Interviewer: A proline at the start of a helix, with another proline just before it, marks the site on our target, an RNA-binding S4 domain-containing protein from Verrucomicrobiota.

The target sequence is: MSGEPVAKARIDRWLWAVRQFKTRTLASDACRGGKIRVRDEKVKPSYGLKVGEVVEIQSGPITKCLKVVGLIEKRVGAKLVAAFMKDLTPPEDYMLLQQTAAQKVLRRDRGTGRPTKRDRREIERLFGED

The starting design, a 77-residue helical minibinder, is: PPYYEAEIQLIEHMANYYESEAIQRAVREFKAIVKRGDLSADQLRARWRELKRKYGVNHPKLNMLIGQTIDLIALQQ

Here is the predicted structure of the unmutated complex.
């Protein structure tokens, strides 16, 4: 849990460190799969991030926009993430997905059945680790 | 984990995105009330109305999201 800043950070390690992916392998796979962009260009997992850059993550139908506030390659607790990353994604992008999933859950309570694991996973994935 | 955790995170994101101290304070108190886990949906709605008056919050999208969060909390009770 070292908080010591680094001069450069690999984008795949940084994404894992700020809790955007559950594992480093998932972060690396996202880079190789073209889900991660900087300045509108796909990046290799080893891309060296700089403070101030914006990382774009394709996450289902939305694109998350994450500003690099600090460089780190060791995973931190959720409370410390804000020291290294700021989420610039407009709330409206998240709200569309959240409302659809919430409406499905609420509609099932009123007359059809219990929420599924898929419905819960959709809601949790908006902000959580994959 | 509660169904509404993602909604709480979205509420916090909205407060931080707009950089509104009034909203941030209202949301912080609402979260604390929810964490205690002892209020009904109607009691939570009343507490949110009180927080809106206390901090002068008037934000329709936030109100809608708070309402949906309360509905989801009620499903877990």
């Amino acid at each position: 849990m070292s908080g010591e800043p680094v001069a450069k950070a690999r984008i795949d390690r940084w994404l894992w460190a700020v809790r955007q992916f559950k594992t480093r392998t998932l972060a690396s796979d996202a880079c190789r799969g073209g889900k991660i962009r900087v300045r509108d260009e796909k990046v290799k997992p080893s891309y060296g991030l700089k403070v101030g850059e914006v990382v774009e993550i394709q996450s289902g139908p939305i694109t998350k926009c994450l500003k690099v506030v600090g460089l780190i390659e060791k995973r931190v607790g959720a409370k410390l993430v804000a020291a290294f990353m700021k989420d610039l994604t407009p709330p409206e992008d998240y709200m569309l997905l959240q409302q659809t999933a919430a409406q499905k859950v609420l509609r099932r309570d009123r007359g059809t059945g219990r929420p599924t694991k898929r419905d819960r996973r959709e809601i949790e994935r908006l902000f959580g680790e994959d | 984990p509660p169904y509404y955790e993602a909604e709480i995170q979205l509420i916090e994101h909205m407060a931080n995105y707009y950089e509104s101290e009034a909203i941030q304070r209202a949301v912080r108190e609402f979260k604390a009330i929810v964490k205690r886990g002892d209020l009904s949906a109607d009691q939570l709605r009343a507490r949110w109305r009180e927080l809106k008056r206390k901090y002068g919050v008037n934000h329709p999208k936030l109100n809608m999201l708070i309402g949906q969060t309360i509905d989801l909390i009620a499903l877990q009770q």

How is each mutant judged?

Designer: Against the reference, the best design so far and the one it is made from. The structures are predictions, and every outcome is computed from their interfaces rather than measured. All mutations are in the binder.

Interviewer: What happens with K to R at position 61, together with L to N at position 75?

Designer: Predicted affinity decreases sharply. In the reference's fourth helix, K61 forms a salt bridge with target E92 and lies against M95, while L75 touches target L106 and D109. The mutant cannot be placed reliably, so its contacts are unknown. Arginine reshapes the charged group and asparagine removes hydrophobic surface, and either could be responsible.

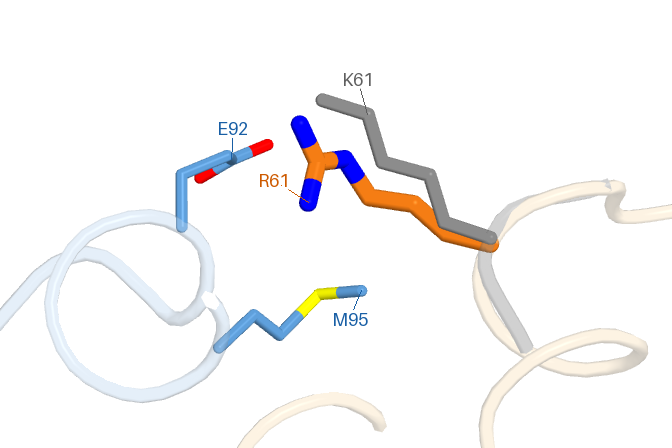
K to R at position 61, overlaid on the reference pose, with the old side chain gray, the new one orange, and target E92 and M95 blue. Here and below, any dashes link polar atoms that lie close in one sampled model; the text goes by what most predictions agree on, which may be fewer bonds.

Interviewer: And K to R at position 31?

Designer: That is predicted to be neutral. Neither side chain has a lasting target contact from this spot in the second helix, and the charge is conserved.

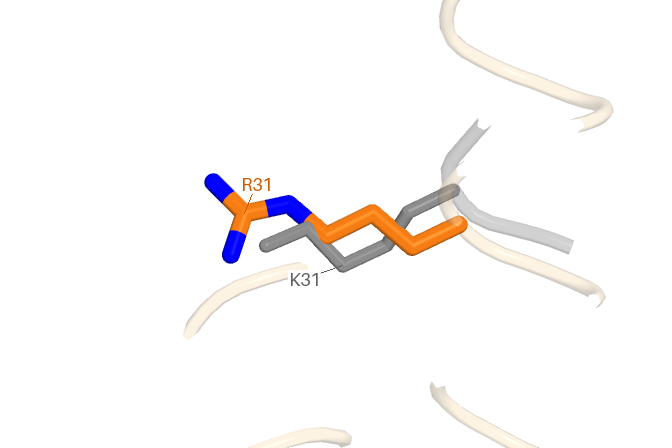
K to R at position 31, with no target residue close enough to draw.

Interviewer: What about Y to S at position 17?

Designer: The mutant is predicted to bind far more weakly. Y17, in the first helix, rests against target P90 and P91, and with serine there is no dependable binding pose. Aromatic rings pair well with proline rings, and serine is probably too small and polar to cover them.

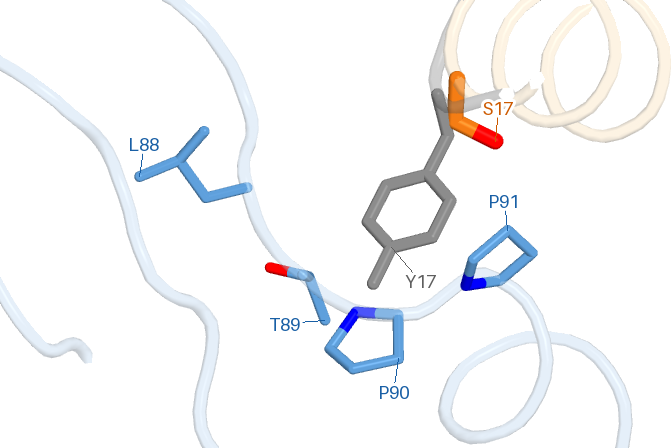
Y to S at position 17, overlaid on the reference pose beside target L88, T89, P90 and P91.

Interviewer: How does K to V at position 52 fare?

Designer: The predicted effect is positive, and this mutant becomes the reference. Neither residue engages the target from this third-helix position. Elsewhere, binder K61 loses contact with target M95, and binder M64 with target Q99, so the contacts do not explain the gain.

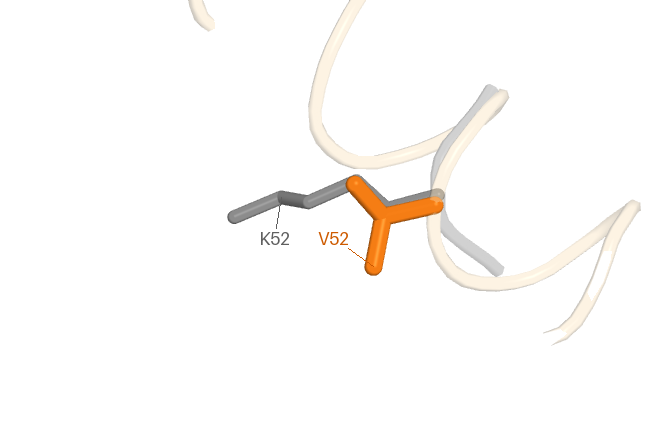
K to V at position 52, with no target residue in range.

Interviewer: What does Y to I at position 3 do?

Designer: Predicted affinity increases, so I3 joins V52 in the reference. In the binder's opening loop, tyrosine touches target V105 and R120, whereas isoleucine sits against target P115. Both make a backbone hydrogen bond to R120. Binder L10 also gains contact with target P91, and binder K61 regains target M95. The more compact hydrophobic side chain may let the whole binder settle better.

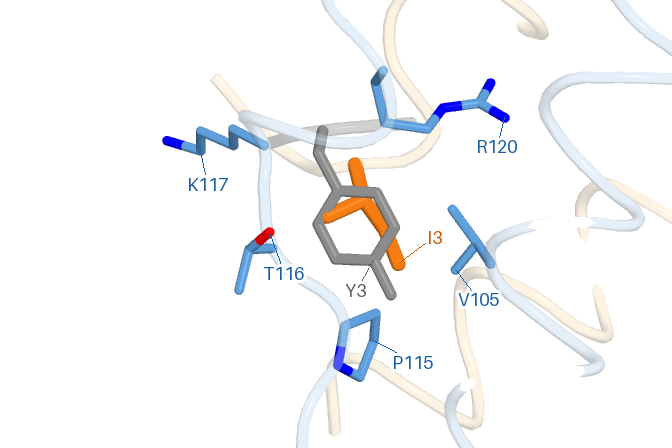
Y to I at position 3, near target V105, P115 and R120.

Interviewer: Suppose I to Y at position 3 comes with E to L at position 5?

Designer: The pair is predicted to be strongly deleterious. Tyrosine keeps the contact with target P115 and the backbone bond to R120, and adds V105, so touching P115 is not sufficient. Position 5, in the first helix, has no stable target contact either way. Undoing the previous mutation probably costs something, but the leucine's share is not isolated.

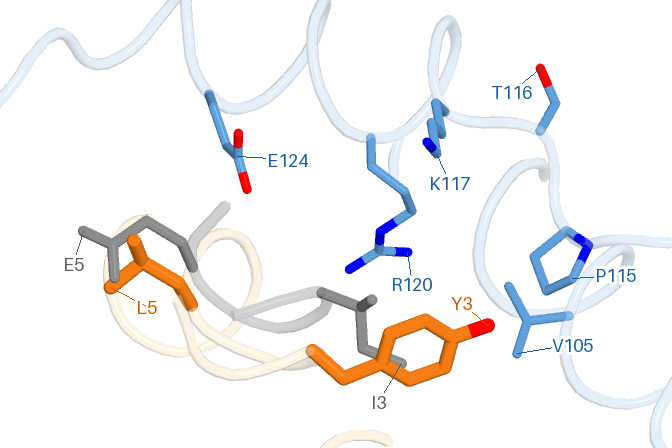
I to Y at position 3 and E to L at position 5, with target V105, P115, R120 and E124.

Interviewer: What about E to Q at position 7?

Designer: It is predicted to bind worse. From the first helix, both side chains touch and hydrogen-bond to target Q98, but only glutamate forms a salt bridge with target R120. Binder I3 also loses its bond to R120, and binder L10 and Y18 leave target P91, although binder L65 gains target M95. The negative charge likely helps secure this end of the binder.

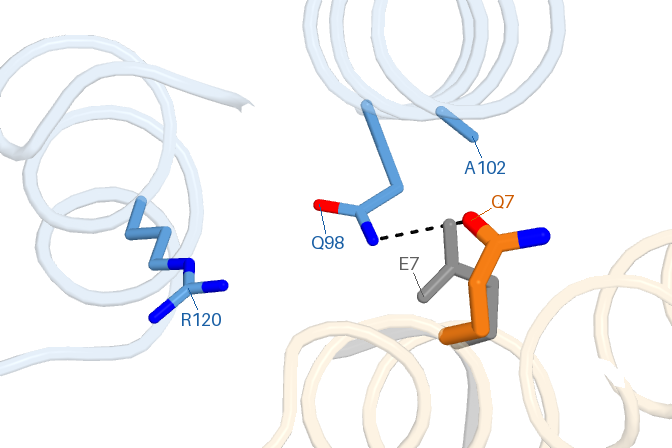
E to Q at position 7, beside target Q98, A102 and R120.

Interviewer: And P to A at position 60?

Designer: The predicted effect is negative. Neither residue holds a target contact, yet binder Y18 loses touch with target P91. Proline's rigid ring may help shape the fourth helix next to binder K61.

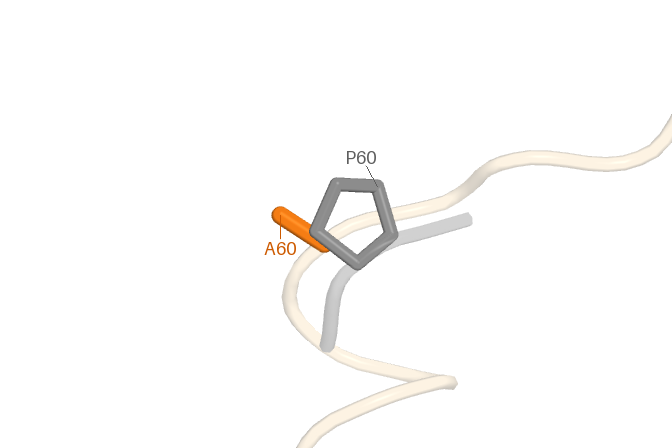
P to A at position 60, with no target residue near enough to show.

Interviewer: What comes of I to L at position 11?

Designer: Predicted affinity decreases greatly. This first-helix position has no consistent target partner before or after, but binder L10 loses target P91 and binder L65 loses target Q98. Moving the side chain's branch point might disturb how the binder's helices fit together.

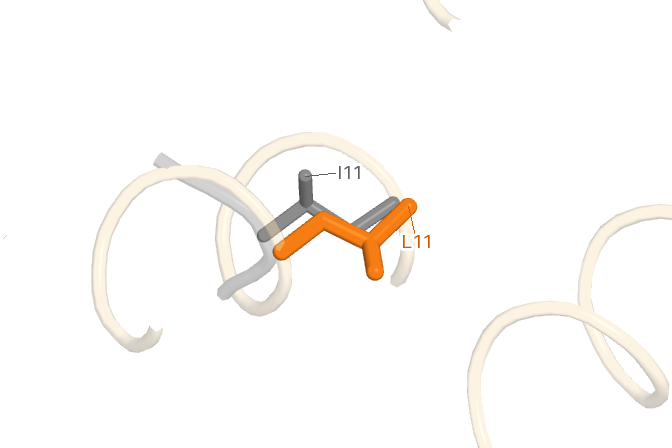
I to L at position 11, with no target residue within drawing distance.

Interviewer: How about R to K at position 25?

Designer: Predicted affinity is essentially unchanged. One positive residue replaces another in the second helix, and neither engages the target.

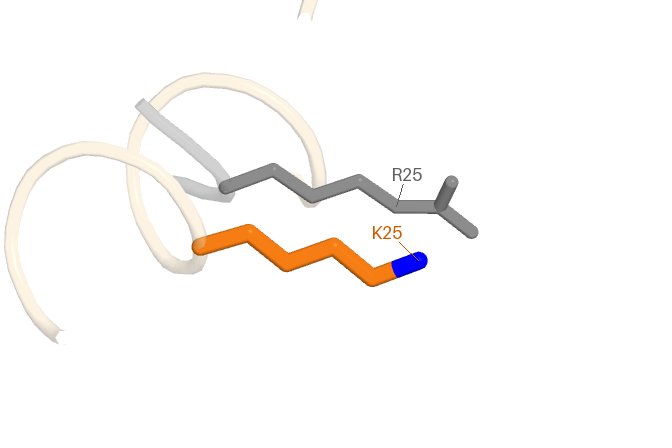
R to K at position 25, with no target residue nearby.

Interviewer: And A to E at position 32?

Designer: This one is predicted to bind much worse. Neither residue, again in the second helix, maintains a target contact, but target R120 loses both its hydrogen bond to the binder's I3 backbone and its salt bridge to binder E7. The effect appears indirect, and the contacts do not reveal how it travels.

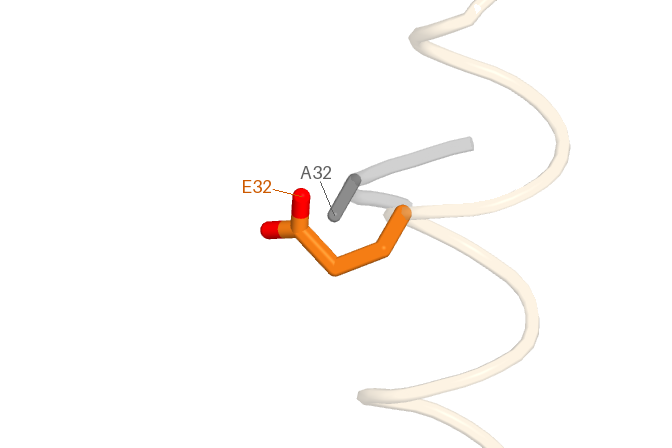
A to E at position 32, with no target residue in range.

Interviewer: What if E to Q at position 7 is combined with K to I at position 61?

Designer: The predicted effect is strongly negative. Q7 keeps the hydrogen bond to target Q98 but loses the salt bridge to R120. I61 still touches target M95 but cannot pair with E92. Binder I3, L10 and L65 lose contacts too. Since the position 7 mutation alone costs less, losing the lysine probably adds to the damage.

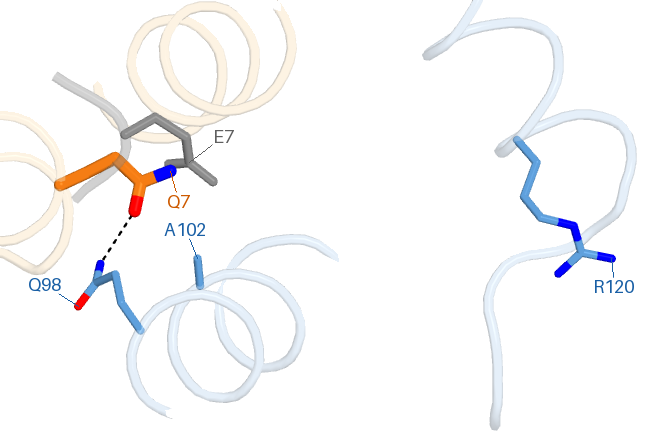
E to Q at position 7 in the double mutant, with target Q98, A102 and R120.

Interviewer: What does S to D at position 20 give?

Designer: It is predicted to bind more weakly. Neither residue at this loop position has a persistent target contact, so the contacts offer no explanation.

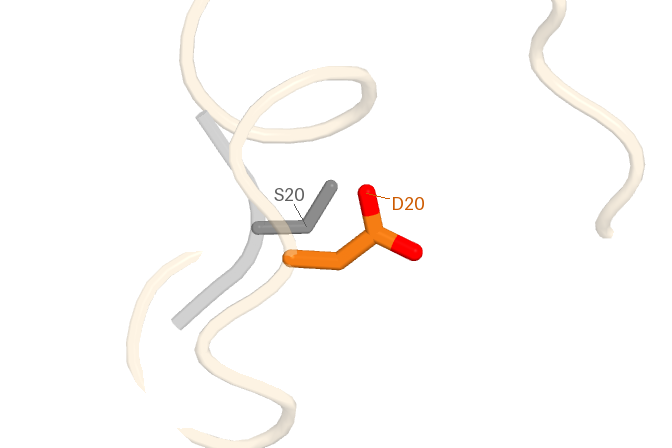
S to D at position 20, with no target residue close enough to draw.

Interviewer: And L to R at position 75?

Designer: That is predicted to be deleterious. Leucine, late in the fourth helix, lies against target V105, D109 and P115. Arginine makes a salt bridge with D109 and a hydrogen bond to the V105 backbone, but gives up P115, while binder L10 loses target P91. The new polar bonds apparently do not repay the lost hydrophobic contact.

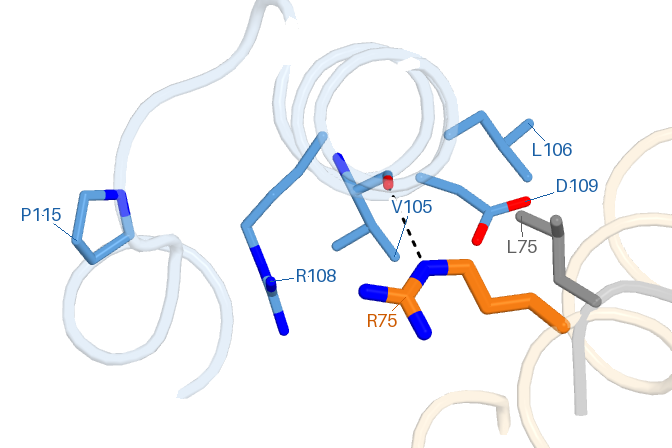
L to R at position 75, among target V105, L106, D109 and P115.

Interviewer: How does I to V at position 3 turn out?

Designer: Predicted affinity decreases steeply. Valine retains the backbone bond to target R120, but leans on that residue instead of target P115. With tyrosine also less favored, the position seems to suit isoleucine's particular size and shape.

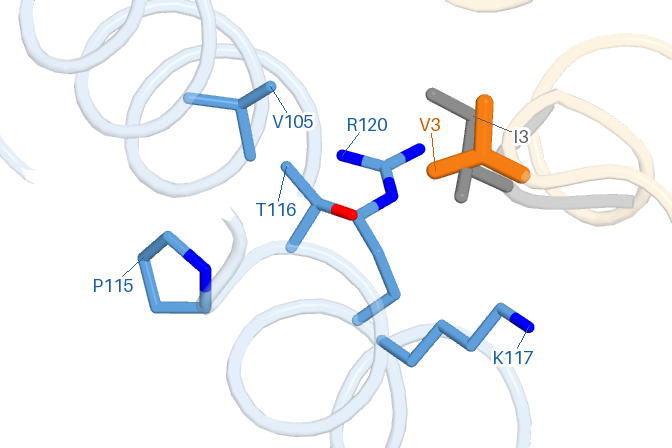
I to V at position 3, near target V105, P115 and R120.

Interviewer: What about Q to E at position 68?

Designer: The mutant is predicted to bind far worse. Q68, in the fourth helix, hydrogen-bonds to target Q98, and the glutamate version yields no trustworthy pose. Glutamate has a similar shape but is charged and lacks the amide's hydrogen bond donor, which may be costly within the interface.

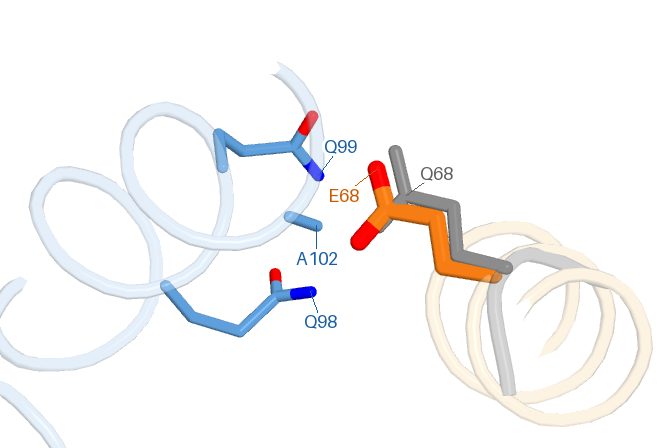
Q to E at position 68, overlaid on the reference pose beside target Q98, Q99 and A102.

Interviewer: What happens with I to V at position 8 plus N to D at position 63?

Designer: The pair is predicted to be beneficial, and both enter the reference. Neither position, in the first and fourth helices respectively, has a stable target contact before or after, but the binder shifts. Its L65 now meets target P91, E92 and M95. Meanwhile, binder I3 loses its bond to target R120, binder E7 its packing with target Q98, and binder L10 its contact with target P91. The new seating of L65 may outweigh those losses, though neither mutation can be credited alone.

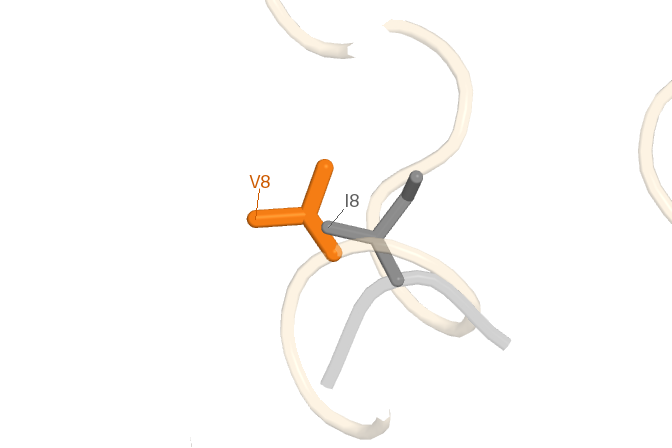
I to V at position 8, with no target residue near enough to show.

Interviewer: And Q to W at position 76?

Designer: It is predicted to bind about equally well, so the reference keeps glutamine. Near the end of the fourth helix, Q76 has no regular target partner, while tryptophan reaches target P115, R120 and I123. Extra contact at this edge brings no evident benefit.

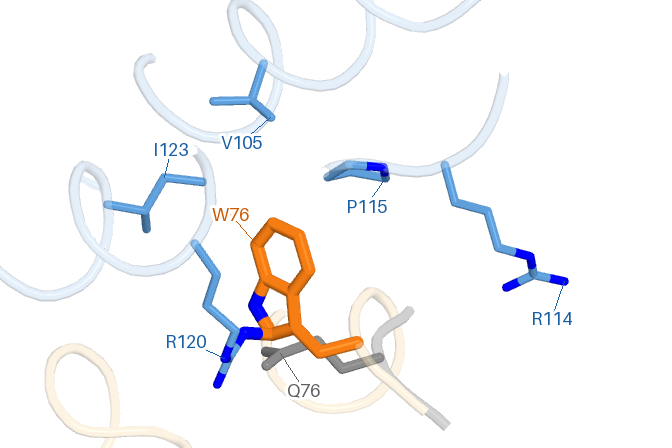
Q to W at position 76, beside target P115, R120 and I123.

Interviewer: Which design comes out best overall?

Designer: The one carrying Y to I at position 3, I to V at position 8, K to V at position 52 and N to D at position 63. It is predicted to bind far more tightly than the start, and its interface is modelled with confidence.

Its sequence is: PPIYEAEVQLIEHMANYYESEAIQRAVREFKAIVKRGDLSADQLRARWRELVRKYGVNHPKLDMLIGQTIDLIALQQ

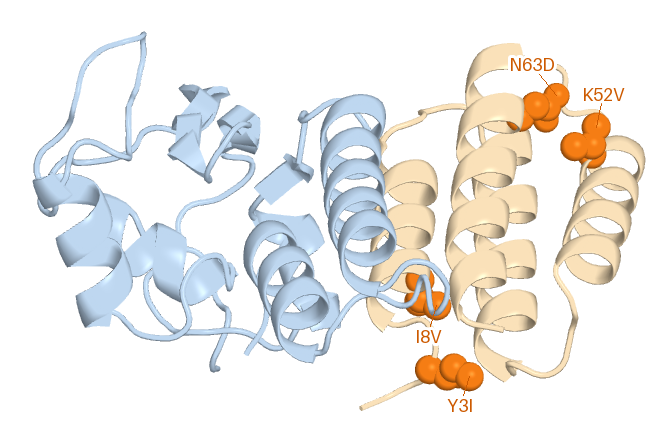
The whole final complex, with the target pale blue, the binder pale orange, and side chains that differ from the start as orange spheres.

Interviewer: So what does this target want from a binder?

Designer: The predictions favor aromatic and hydrophobic cover around target P90, P91, Y94 and M95. The binder supplies a ring at Y17 for the prolines, nonpolar side chains at L10, M14 and L65, and H13, which also hydrogen-bonds to the target's T89 backbone. Around that patch, binder K61 pairs with target E92 and binder E19 with target K86, while binder Q9 meets target F127 and binder L72 meets target Q98. Of these, only Y17 and K61 are probed by mutation, and K61 never alone.

They also favor a neutral amide at binder position 68, isoleucine at 3, glutamate at 7 and leucine at 75, although those preferences come from before the pose shifts. They argue against shrinking Y17 to serine, removing the charge at 7 or 61, or adding one at 68 or 75. Positions without target contacts need care as well: the mutations at 11, 20, 32 and 60 all lower predicted affinity, while valine at 52 and the pair at 8 and 63 raise it.